Biochemist: A histidine on one of the target's helices meets both helices of the starting minibinder. The target is an orphan protein from Pseudoalteromonas: MIKNPIMRVLALALCVLLSTKFANAHALPGSELTLTEQPNNTLGLKLSFALEDLIIAAPSLSSLDGAQIDQPLHAKVLNKLNNYLHSHMALLNDAQPLPITLNHAEVNLVHNSHVGFYRSVLIELSAPLNNQSELFPMSLHYDVIMHEVRNHRAIVYWQKSDSSLVKLASFSYKKPQGEPVFYVLEKQ

The binder starts as: QKEAKKHDTIKGLKAALDYQESLIKQVENNGDLSEEEKAESKKFHKSMMKFLEEVLKEKEAEQ

Here is the predicted structure of the unmutated complex.
């Protein structure tokens, strides 16, 4: 039986050191949401974030851990992902939610200078546009991953016709008081 | 002019509420979801409906 208080402190210190190492060394990139105008009056949404963070936030999606790199997700897990996304994001224009359709998702192996290689989920969605309404401003609700991974941040871009990006918003988790939290996206 | 725009906004909010109800129905009929997953998703959609109902009430009170 260990009675030495120095040994107990050393064991606790080791646990703290291991905990801080994982938290600091493995902070994965946040969400990127890119909005673009597509043909046929369609708003395109390209969303990406780290697979490991998604599984932490949505354990029911843990089957994604076996996904083949650069291959479309199987229909069953895609259906679960679609439900999760519709429960954690919404985009409103002119006081009306845009009907968002999930078109494609896959897992890619990507590189980041801080963490090295990690698996990213790339998701392509679309929503119809109304020719008779101004697109901006829009209101975005978004807490994908953030509801469980509190240091997860999001950046929202508008992609112009020349493929350049303009930042519309950058935010972190805000604790809701029973109501969705919305971020206003202004035309730049 | 102002009454016409207010009417369109109210119509839009009512359509948004109907859309949330359709998402709840899709969740209920989703054979790939567990009962726990369905309950969590329905909770969110009902929360969104509550938000939209409060906005609608405010717009209707702007007489």
């Amino acid at each position: 039986m260990i009675k030495n208080p120095i040994m107990r402190v050393l064991a606790l210190a080791l646990c703290v050191l291991l905990s801080t190492k994982f938290a600091n060394a493995h902070a994965l990139p946040g969400s990127e949401l890119t909005l673009t105008e597509q043909p046929n009056n369609t708003l395109g949404l390209k969303l990406s974030f780290a697979l490991e963070d998604l599984i932490i936030a949505a354990p029911s999606l843990s089957s994604l851990d076996g996904a083949q790199i650069d291959q479309p997700l199987h229909a069953k897990v895609l259906n679960k992902l679609n439900n999760y996304l519709h429960s954690h994001m919404a985009l409103l224009n002119d006081a009306q939610p845009l009907p968002i359709t999930l078109n494609h998702a896959e897992v890619n192996l990507v590189h980041n200078s801080h963490v090295g290689f990690y698996r990213s989920v790339l998701i392509e969605l679309s929503a119809p546009l109304n020719n008779q309404s101004e697109l901006f401003p829009m209101s975005l609700h978004y807490d994908v991953i953030m509801h469980e991974v509190r240091n997860h941040r999001a950046i929202v871009y508008w992609q112009k016709s020349d493929s350049s990006l303009v930042k519309l918003a950058s935010f972190s988790y805000k604790k809701p008081q029973g109501e969705p939290v919305f971020y206003v996206l202004e035309k730049q | 002019q102002k009454e016409a725009k207010k009417h369109d906004t109210i119509k839009g909010l009512k359509a948004a509420l109907d859309y949330q109800e359709s998402l709840i129905k899709q969740v209920e009929n989703n054979g790939d979801l567990s009962e726990e997953e369905k309950a969590e998703s329905k909770k969110f959609h009902k929360s969104m409906m509550k938000f939209l109902e409060e906005v609608l009430k405010e717009k209707e009170a702007e007489q």

Structural biologist: That is the target's His86, in a site that spans the helix and nearby strands and loops. Every structure and outcome here comes from prediction, not measurement.

Biochemist: Is E54K predicted to make this a weaker binder?

Structural biologist: Not weaker; far stronger in the prediction. On the binder's second helix, Glu54 lies close to the target's Glu179, negative against negative. Lysine forms a salt bridge there, and trading repulsion for attraction probably explains the gain, despite some lost packing on the first helix. This design becomes the incumbent.

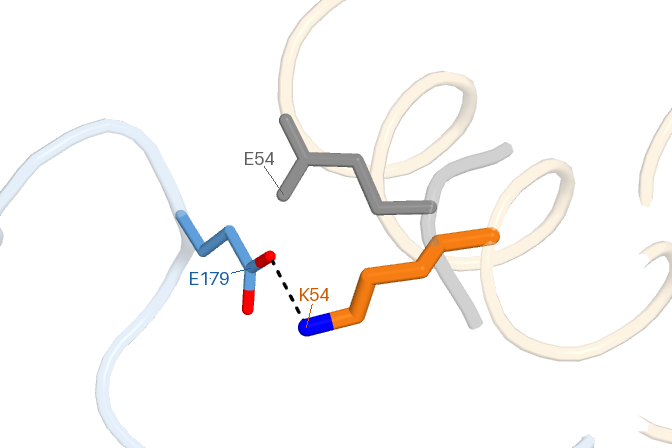
E54K beside the target's Glu179, with the old side chain gray, the new one orange and target residues blue. The close-ups each come from a single predicted structure, whose polar contacts are dashed; the text goes by what most predictions agree on, which may be fewer bonds.

Biochemist: Would V55Y, next door, strengthen the modelled grip?

Structural biologist: No, it weakens the predicted grip. Valine only grazes the target's Ala95, while tyrosine packs against it, but the binder's His45 loses its contact with the target's His86. Perhaps the bulky ring disturbs the fit further along the helix. Val55 stays.

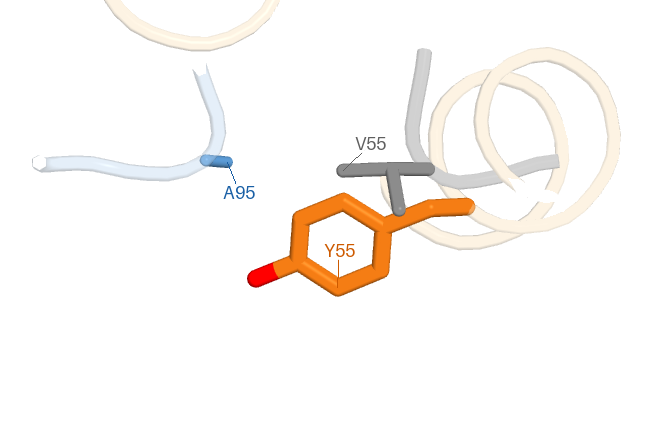
V55Y with the target's Ala95.

Biochemist: What verdict would you give S47A?

Structural biologist: Neutral; computed binding is flat. In the incumbent, this second-helix serine just brushes the target's Gly178 and Pro180, and alanine brushes only the proline. The hydroxyl seems to contribute little, and the incumbent stands.

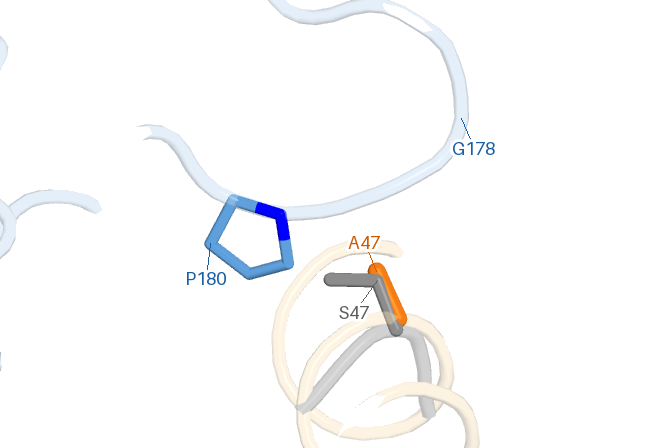
S47A with the target's Gly178 and Pro180.

Biochemist: Does E37W give a weaker binder in the model?

Structural biologist: Yes, a far weaker one. Early in the second helix, Glu37 hydrogen-bonds to the target's Ser60 and forms a salt bridge with its Lys80. Tryptophan yields no reliable placement of the binder, so I can't describe new contacts. Losing the charge and adding bulk could both hurt. Glu37 stays.

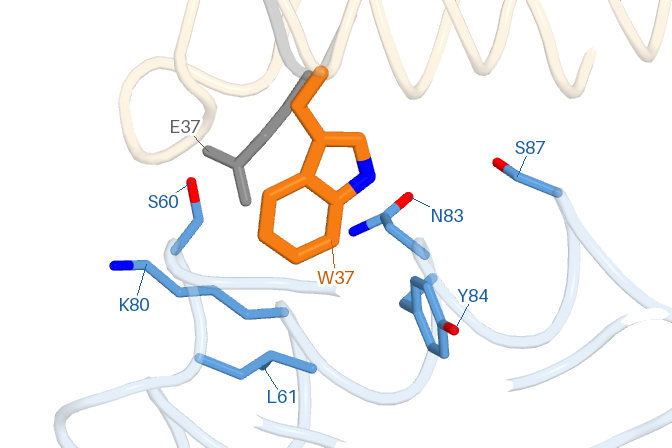
E37W amid target residues including Ser60, Lys80 and Asn83.

Biochemist: Would L13T, on the first helix, tighten predicted binding?

Structural biologist: No, it stays roughly where it was. The incumbent's leucine rests on the target's Gln96, which the shorter threonine hardly reaches. That packing appears dispensable, but the swap brings no gain and isn't kept.

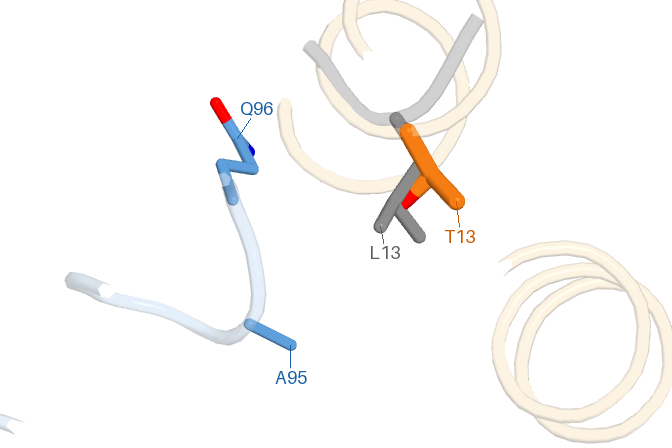
L13T with the target's Ala95 and Gln96.

Biochemist: How would you judge F51G?

Structural biologist: Very unfavourable; predicted binding falls steeply. From the second helix, Phe51 packs against the target's Leu92 and Phe182. Glycine leaves only a faint touch on the target's Glu179, and the binder's Phe44 and Leu52 lose packing too. The swap probably empties a hydrophobic patch, and glycine may loosen the helix. Phe51 stays.

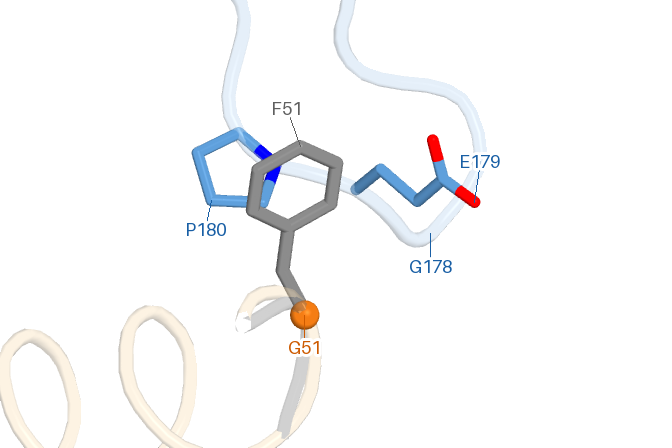
F51G near the target's Gly178, Glu179 and Pro180, with the old binder laid onto the new pose.

Biochemist: Should I expect a weaker binder from Q20W?

Structural biologist: Not weaker, just equivalent in the prediction. This first-helix glutamine skims the target's Pro97, whereas tryptophan packs on that proline and on Ala90. Meanwhile the binder's Phe44 and Leu52 give up contacts, so gains and losses may cancel. The incumbent holds.

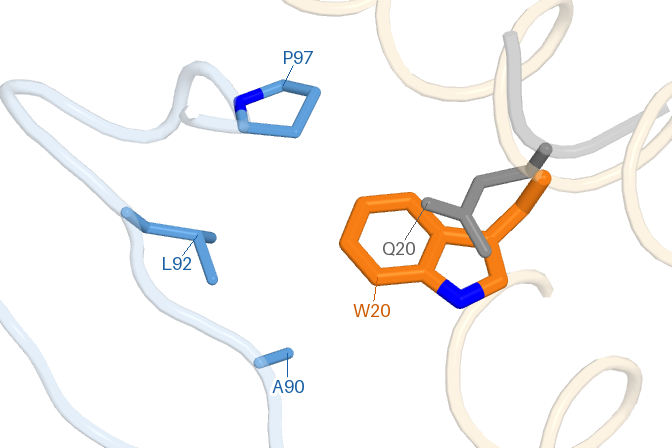
Q20W with the target's Ala90, Leu92 and Pro97.

Biochemist: Would E40N improve the computed hold?

Structural biologist: No, it is about unchanged. Glu40, on the second helix, hydrogen-bonds to the target's His88, and asparagine finds no lasting partner. The bond is apparently worth little, perhaps because water can replace it. Glu40 is retained.

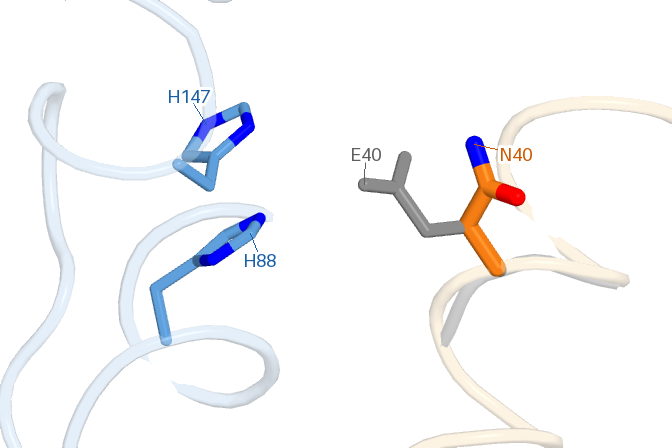
E40N with the target's His88 and His147.

Biochemist: And your verdict on F51L?

Structural biologist: Unfavourable; modelled binding drops a long way. Leucine still packs on the target's Phe182 and adds Glu179 and Pro180, but loses Leu92. Those contacts alone don't explain so large a drop. With glycine also faring badly, I infer that the position needs the size or flat shape of the ring. Phe51 remains.

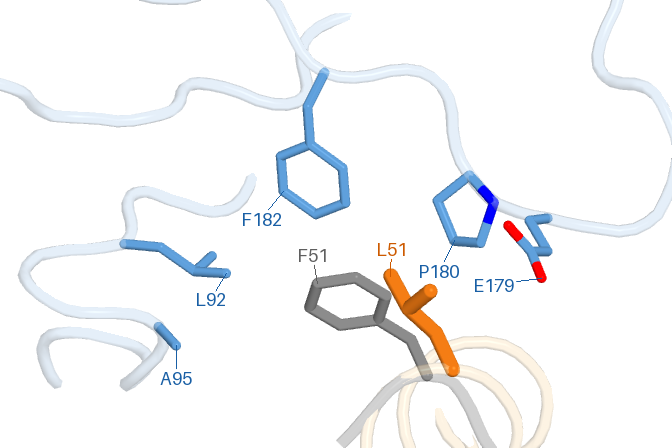
F51L among target residues including Leu92, Pro180 and Phe182.

Biochemist: Does F44E weaken the binder in this round's prediction?

Structural biologist: No, it is predicted to be stronger. Midway along the second helix, Phe44 packs on the target's His86, Ser87, His141 and Pro180. Glutamate lies against Ser87 and His88 instead, near the like-charged Asp143. The pose shifts, bringing the binder's Ala15 and Tyr19 onto the target's Pro97, and Leu23 onto its His86. A polar side chain may suit these polar neighbours and let the first helix settle. This is the new incumbent, carrying E54K and F44E.

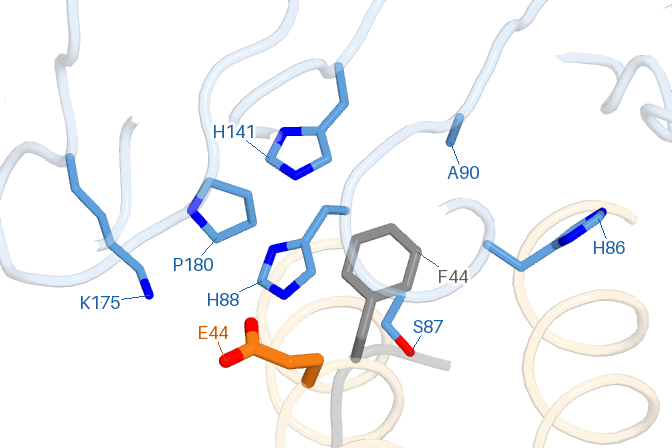
F44E among target residues including His86, Ser87, His88 and His141.

Biochemist: Would E44K then strengthen the predicted grip?

Structural biologist: No, it stays about level. Lysine keeps the packing on the target's Ser87 and His88 and turns the repulsion with Asp143 into a salt bridge. Unlike at position 54, the sign of the charge seems to matter little. Glu44 stays.

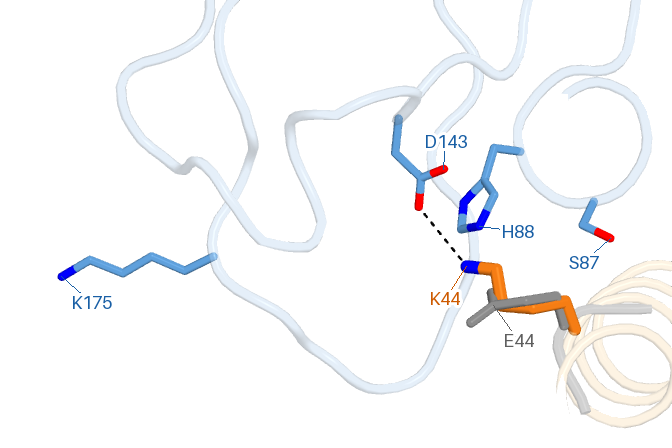
E44K with the target's Ser87, His88, Asp143 and Lys175.

Biochemist: What is the call on A16V?

Structural biologist: Strongly unfavourable; computed binding plunges. On the first helix, Ala16 lightly touches the target's Leu92, Ala95 and Pro97. Valine presses on Ala90, Leu92 and Phe182, the pose shifts, and the binder's loop residues Asn30 and Asp32 lose their hydrogen bonds to the target's Asn79. The branched side chain may lever the binder out of position. Ala16 stays.

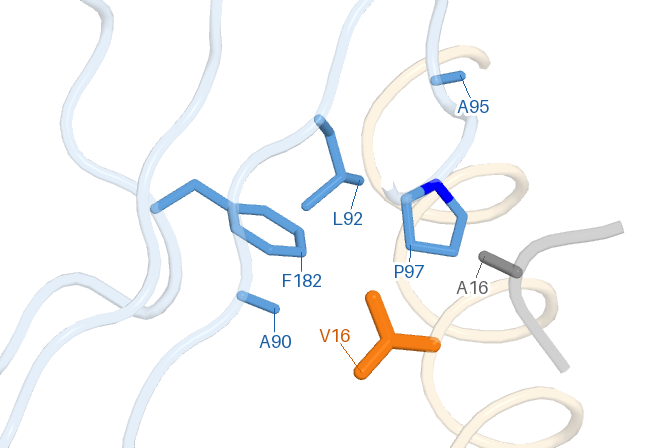
A16V among target residues including Ala90, Leu92 and Phe182.

Biochemist: Is H45N expected to give a weaker binder?

Structural biologist: Yes, weaker in the model. His45, on the second helix, packs against the target's His86, while asparagine hydrogen-bonds to its Asn83. The pose moves, and the binder's Ala15 and Tyr19 leave the target's Pro97. New contacts from the binder's Lys5 and Thr9 apparently don't compensate. His45 is kept.

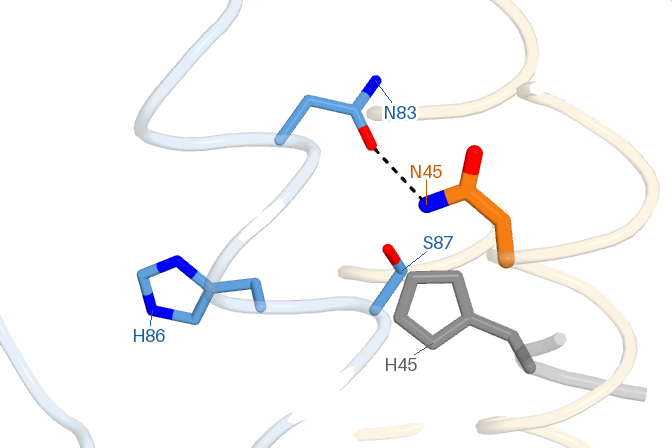
H45N with the target's Asn83, His86 and Ser87.

Biochemist: Would E44D firm up the modelled grip?

Structural biologist: No, it remains much the same. The shorter aspartate gives up glutamate's packing on the target's Ser87 and its closeness to Asp143, and hydrogen-bonds to His88. The pose shifts here too, trading the binder's Ala15 and Tyr19 contacts for ones from Thr9, so that trade alone can't explain the previous round. The incumbent is unchanged.

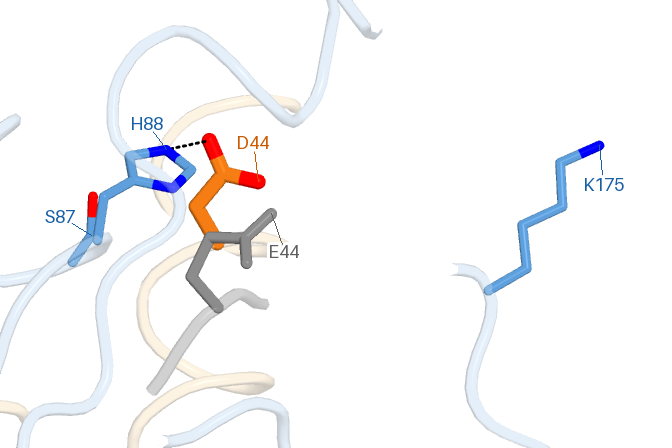
E44D with the target's Ser87, His88 and Lys175.

Biochemist: What verdict does E44R get?

Structural biologist: Neutral; predicted binding is flat. Arginine keeps glutamate's packing and adds hydrogen bonds to the target's His88 and Ser87 backbone, plus a salt bridge with Asp143. However, it nears the target's positive Lys175, and the binder's Ser41 loses its bond to Ser87. With all the charged residues tried here level, the earlier gain probably comes from replacing the phenylalanine. Glu44 stays.

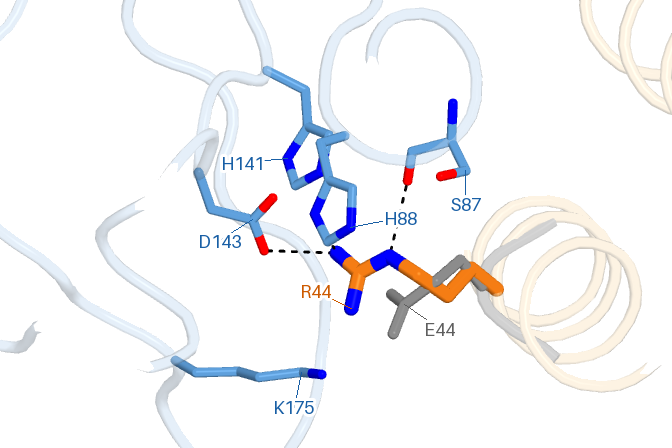
E44R among target residues including Ser87, His88, Asp143 and Lys175.

Biochemist: Which design is best overall?

Structural biologist: The one carrying E54K and F44E, predicted to bind far better than the start, with a confidently modelled interface: QKEAKKHDTIKGLKAALDYQESLIKQVENNGDLSEEEKAESKKEHKSMMKFLEKVLKEKEAEQ

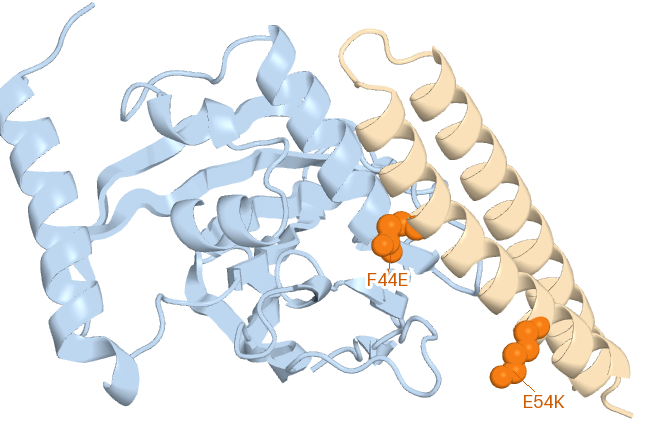
The final complex, with the target pale blue, the binder pale orange and the side chains that differ from the start as orange spheres.

Biochemist: So what does this target want from a binder?

Structural biologist: The predictions favor a positive side chain at binder position 54, facing the target's Glu179, and phenylalanine at 51, by its Pro180 and Phe182. They favor glutamate at 37 for the target's Ser60 and Lys80, histidine at 45 against its His86, and a small alanine at 16. Position 44 does better with a charged residue of either sign than with phenylalanine.

The binder's Asn30, Asp32, Leu33 and Ser41 also hold the target's helix, while Tyr19 and Met48 add packing, though no swap tests them. Positions 13, 20, 40 and 47 tolerate the swaps tried. The predictions argue against shrinking Phe51, leaving an acid at 54, or adding bulk at 16, 37 or 55, and extra contacts alone are no sign of a better design.